# Design review: a nanobody against a clostridial ACT domain protein

The binder covers a face of β-strands and adjoining loops on an ACT domain-containing protein from Clostridia. Exposed aromatic and aliphatic side chains form a hydrophobic patch there, bordered by charged and polar residues.

Target sequence: MAIKQLTVFIQNKKGSVASVTEILSKNNVNLRALSIAETQDFGILRIVVNDNQTAEKVLTENGYLIKNIDIVGVKIGDEPGQLTSALNVLDYAGINVEYLYAFMARTEKHAYVVLRVEENEEAECVLTNAGFKLITQADVDKL

Starting nanobody (VHH, 113 residues): DVQLVESGGGLVQPGGSLRLSCAASESIFKNNVMAWYRQGPGEQRELVAVITDEGKTLYADSVKGRFTISRDNAKNMVYLLMSNLRPEDTAVYYCNRENLGPWGQGTQVTVSS

All structures and effects on binding here are a prediction model's presumably reasonable guesses, and none has been measured.

At the start, the binder's V33, V50, T52, K56 and L58 cover the patch formed by target F9, F42 and L65. Binder D53 pairs with target K67, while CDR3 meets target R46, E98, Y99 and R116. Each trial edits the best design so far, called the template, and is compared with it.

## The hydrophobic patch and its charged border

Trial 1. If the binder is edited by L58->Y in CDR2 and N99->R in CDR3, it is predicted to bind far less strongly. Y58 keeps the leucine's contacts with target F9, F42 and L65, reaches target I10 and hydrogen-bonds to target Q11. R99 only grazes target E38, T39 and I44, much as the asparagine grazes I44. These contacts do not explain the loss, and neither edit is kept.

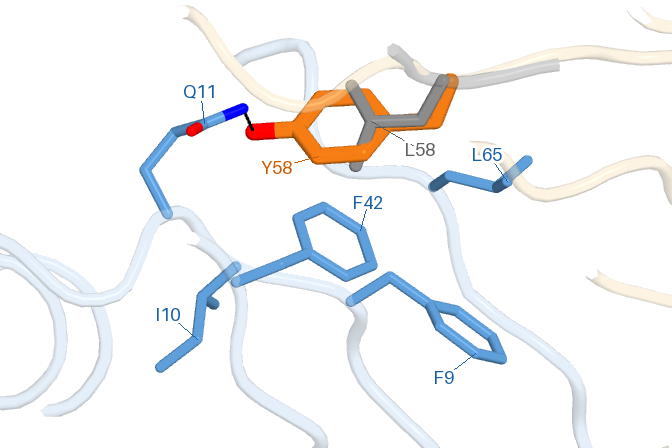
L58->Y beside target F9, I10, Q11, F42 and L65, with the old side chain gray, the new one orange and target residues blue. Throughout, dashed lines are the polar contacts of just the one model drawn; the text counts only contacts that most of the models share.

Trial 2. When N32->W in CDR1 and K56->R in CDR2 are modeled, the complex is stabilized. W32 trades a hydrogen bond to target R116 for packing against target E98 and R116, whose long side chains can lie along an indole ring. R56 still rests on target L65 and adds a hydrogen bond to the backbone of target I66. Elsewhere, binder E54 gains a salt bridge to target K67, while hydrogen bonds to target T39 and Q11 disappear. Either edit could account for the gain, and both enter the template.

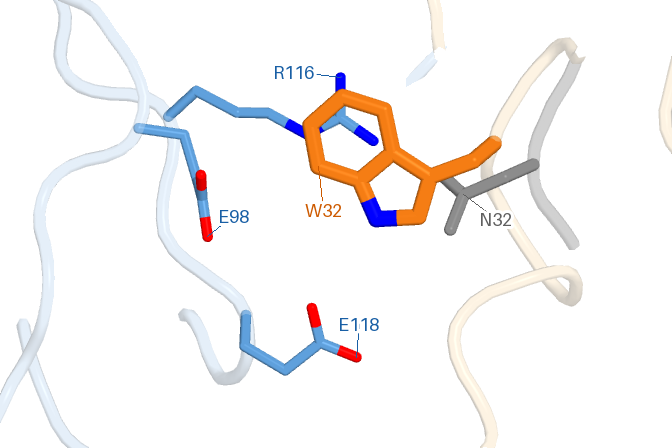
N32->W beside target E98, R116 and E118.

Trial 3. If T57->E in CDR2 and E98->Q in CDR3 go ahead, the template is expected to remain by far the better binder. The edited nanobody cannot be placed reliably on the target. In the template, binder T57 only brushes target L65, but binder E98 forms salt bridges with target R46 and R116. Neutralizing that charge is a plausible cause, though the new acid near the hydrophobic patch may contribute. Both edits are dropped.

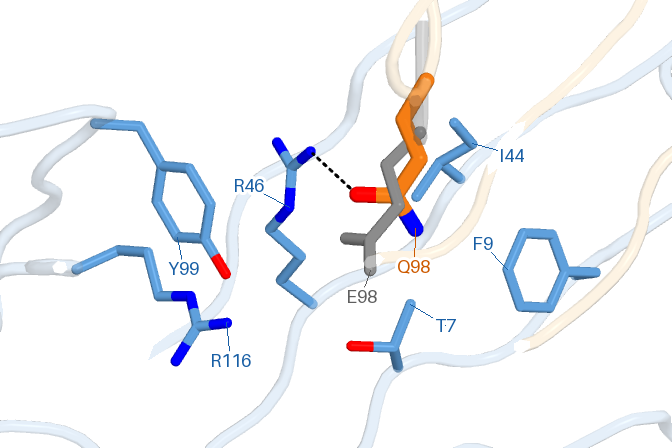
Binder E98->Q with target T7, F9, I44, R46, Y99 and R116.

Trial 4. With R56->L alone, the binder is predicted to bind less strongly. The arginine lies against target L65 and hydrogen-bonds to the backbone of target I66, whereas the leucine finds no lasting contact. Binder L58 also loses touch with target Q11. This edge of the patch seems to reward reach and a hydrogen-bond donor over hydrophobicity alone, and R56 stays.

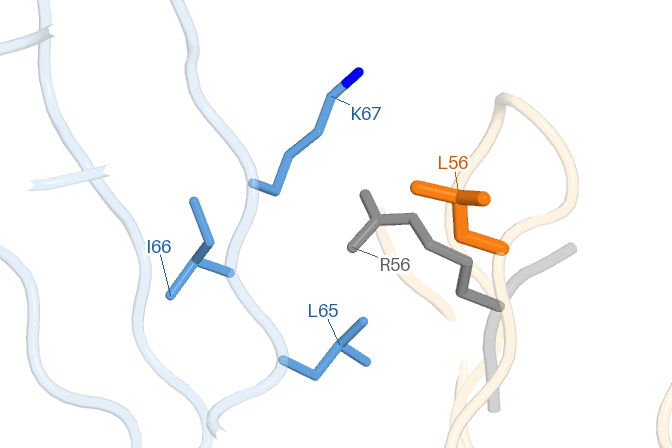
R56->L beside target L65, I66 and K67.

## CDR3 and the strands beneath it

Trial 5. When N99->Q and L100->D are modeled, the complex is greatly destabilized. Binder position 99 leaves its faint contact with target T39 and I44 to hydrogen-bond with target E98 and lean on target Y99. D100 gives up the leucine's packing on that tyrosine and just reaches target E98, a like charge. Binder W32, V50 and R56 lose contacts too, suggesting that the disturbance spreads beyond CDR3. Neither edit is retained.

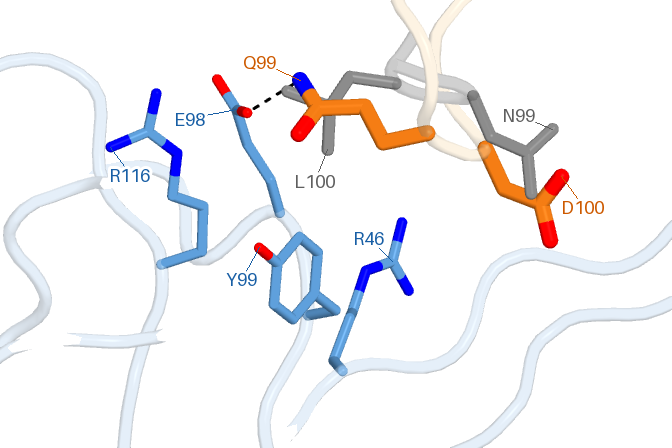
N99->Q and L100->D near target R46, E98, Y99 and R116, with the old binder laid onto the new pose.

Trial 6. If L100->V goes ahead, the template is expected to be roughly matched as a binder. Valine preserves the contact with target Y99 and also meets target E98. A smaller aliphatic side chain appears sufficient here, but with no clear advantage the template keeps L100.

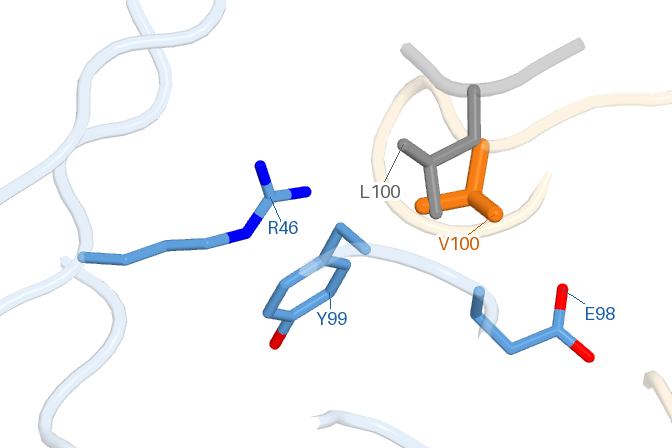
L100->V beside target R46, E98 and Y99.

Trial 7. Edited by R97->H and L100->D, the binder is predicted to bind far less strongly. No trustworthy bound arrangement emerges, so only the old contacts can be read: binder R97 forms a salt bridge with target E98, and binder L100 sits on target Y99. Removing a positive charge and adding a negative one near that target glutamate is probably unfavorable. Both trials containing D100 fare badly, although neither isolates it. The template is unchanged.

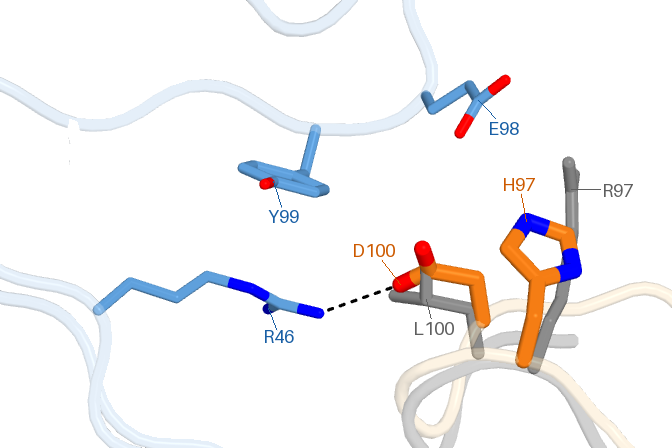
R97->H and L100->D with target R46, E98 and Y99.

Trial 8. When N99->L is modeled, the complex is stabilized. Where the asparagine only skims target T39 and I44, the leucine settles against target A37, E38, T39, F42 and I44. It is similar in size but has no amide to desolvate, which likely suits this partly nonpolar surface. The gain belongs to this single edit and comes despite binder L58 slipping off target L65. L99 joins the template.

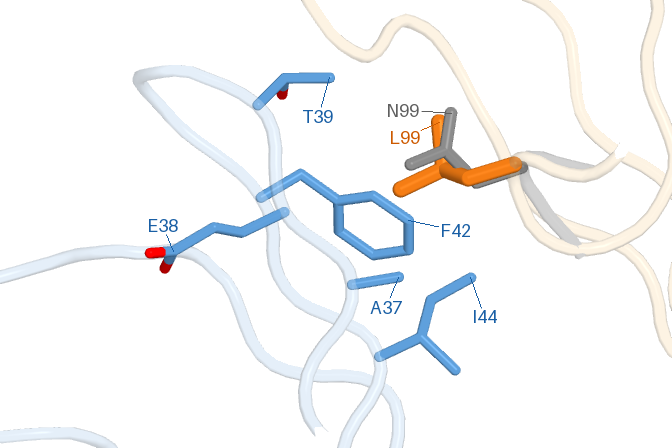
N99->L among target A37, E38, T39, F42 and I44.

Trial 9. If V33->L in CDR1 and L99->H go ahead, the template is predicted to stay much the better binder. L33 touches target T7 in place of the valine's partners, target F9 and K67. H99 retains only target T39 from the leucine's broad footprint. Both positions lose hydrophobic packing, which a salt bridge gained between binder E98 and target R116 apparently cannot offset. Both edits are discarded.

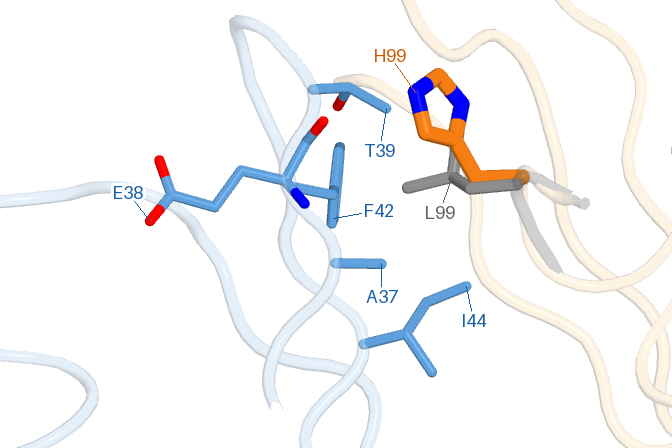
L99->H with target A37, E38, T39, F42 and I44.

## Around target F9 and K67

Trial 10. With T52->I in CDR2, the binder is expected to bind about as strongly. Isoleucine extends the threonine's contact with target L65 to target F9 and K67. Binder W32 gains a hydrogen bond to target E118, and binder E98 switches its salt bridge from target R46 to R116. However, binder D53 and E54 both lose their pairing with target K67. Gains and losses seem to cancel, and T52 remains.

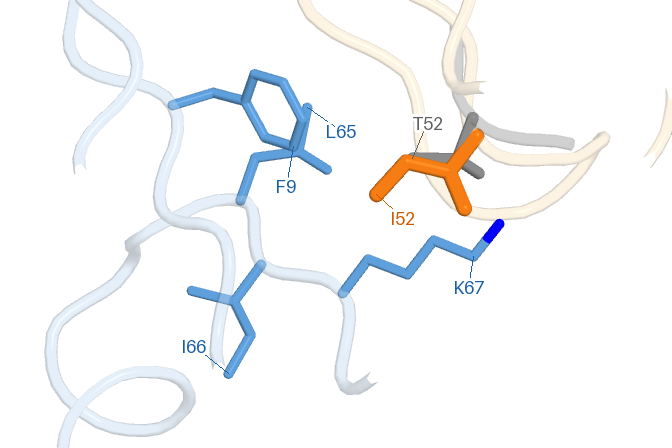
T52->I beside target F9, L65, I66 and K67.

Trial 11. When V33->H and L58->R are modeled, the complex is strongly destabilized. In the template, binder V33 contacts target F9 and K67, and binder L58 contacts target Q11. The variant has no dependable placement. Larger, more polar side chains may fit poorly along the hydrophobic patch, but their separate effects are unknown. Neither is carried forward.

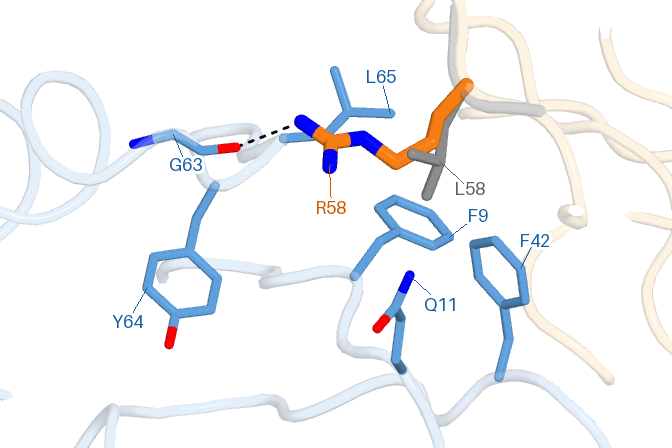
L58->R with target residues including F9, Q11, F42 and L65.

Trial 12. If V33->A and the CDR3 edit G101->E go ahead, the template is predicted to be outperformed. A33 stays on target F9 but releases target K67. That lysine gains a backbone hydrogen bond with binder N31 and a salt bridge with binder E98, replacing the one with binder E54. Binder E98 gives up its salt bridge to target R46, and binder L58 returns to target L65.

The smaller alanine may leave room for this rearrangement. Neither glycine nor glutamate at binder position 101 holds a target contact, but an effect on loop shape or charge cannot be excluded. Both edits enter the template.

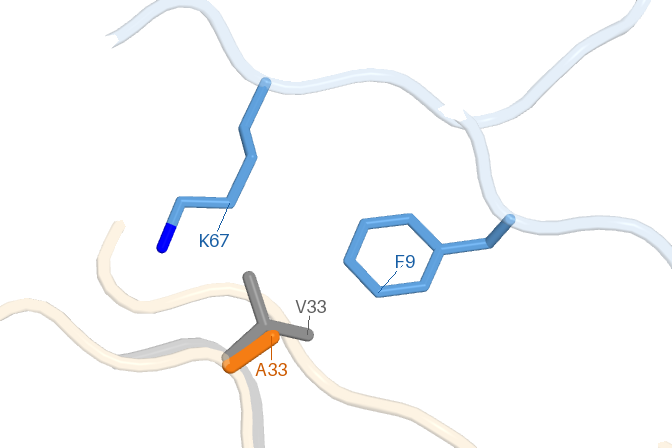
V33->A beside target F9 and K67.

## The CDR2 and CDR3 flanks

Trial 13. If the binder is edited by D53->E, its predicted binding is about as strong. Either acid forms the salt bridge with target K67, presumably because the flexible lysine accommodates the extra methylene. Binder L99 loses its contact with target T39, and the template keeps D53.

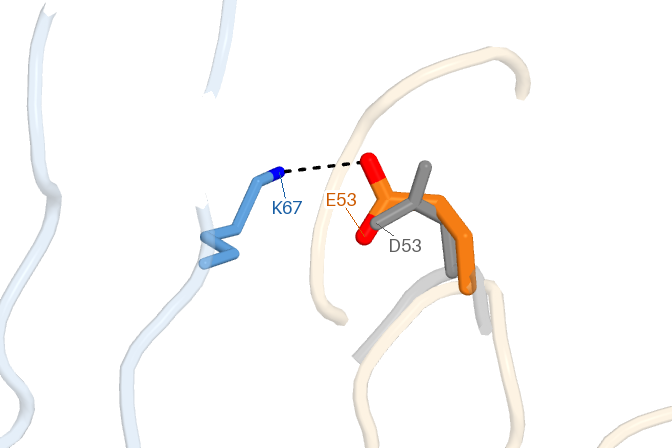
D53->E beside target K67.

Trial 14. When D53->G and Y59->W, both in CDR2, are modeled, the complex is destabilized. Glycine removes the salt bridge to target K67, while binder position 59 keeps its backbone hydrogen bond to target Q11 with either ring. Contacts with target R116 and E118 appear elsewhere, but binder E98 loses its backbone hydrogen bond to target R46 and binder L99 leaves target T39. The missing acid is the likelier cause, though it is not tested alone. Both edits are set aside.

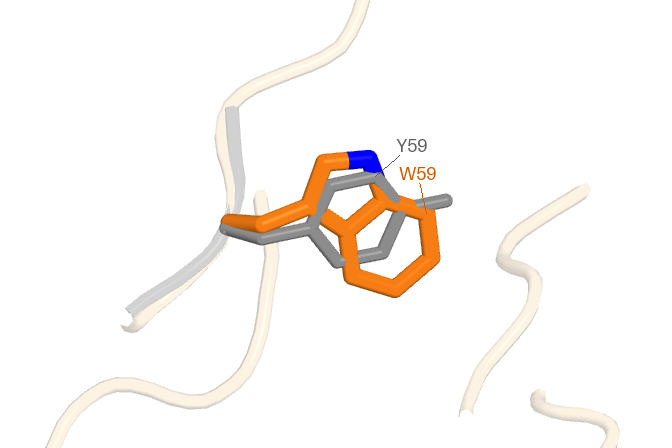
Y59->W, with no target residue close enough to be drawn.

Trial 15. If T52->L and L100->Y go ahead, the template is expected to remain the better binder. L52 adds target F9 to the existing contact with target L65, and Y100 rests on target Y99 as the leucine does. Binder R56 and E98 gain contacts, but binder V50 loses target L65 and binder D53 loses its salt bridge to target K67. As in trial 10, extra bulk at position 52 may disrupt that pairing, although the tyrosine could also carry a cost. Neither edit is kept.

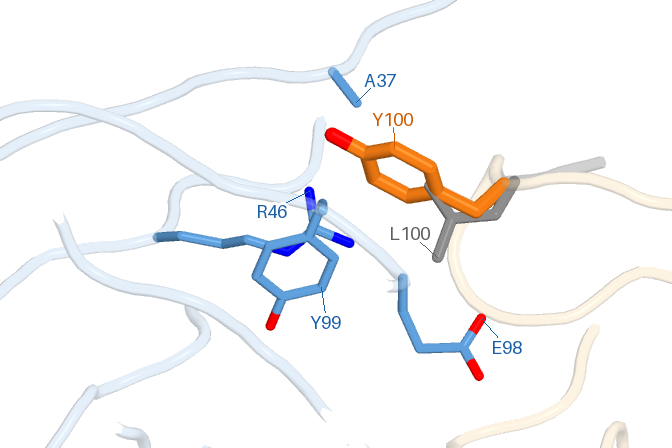
L100->Y beside target A37, R46, E98 and Y99.

## The whole interface

The best design comes from trial 12 and carries N32->W, V33->A, K56->R, N99->L and G101->E. It is predicted to bind far better than the starting nanobody, with a confidently modeled interface.

Final sequence: DVQLVESGGGLVQPGGSLRLSCAASESIFKNWAMAWYRQGPGEQRELVAVITDEGRTLYADSVKGRFTISRDNAKNMVYLLMSNLRPEDTAVYYCNRELLEPWGQGTQVTVSS

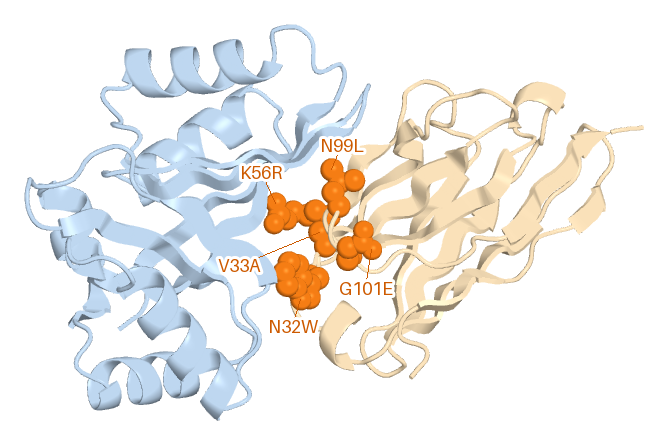
The final complex, with the target pale blue, the binder pale orange and side chains that differ from the start as orange spheres.

The predictions favor compact nonpolar side chains over the target's hydrophobic surfaces. The clearest case is binder L99, against target A37, F42 and I44. Binder position 100 takes leucine or valine against target Y99, while binder V50, T52 and L58 cover target L65. Alanine at binder position 33, over target F9, is favored in combination with binder E101.

Around the border, the predictions favor complementary charge and reach: an acid at binder position 53 for target K67, glutamate at binder position 98 among target R46, K67 and R116, and binder R97 opposite target E98. Binder R56 reaches the backbone of target I66, and W32, introduced with it, lies across target E98, Y99 and R116.

They disfavor leucine at binder position 56 and show no benefit from enlarging position 52. On the weaker evidence of paired edits, they also advise against larger residues at binder positions 33 and 58, bulky polar residues at 99, aspartate at 100, and removing the charges at 53, 97 or 98.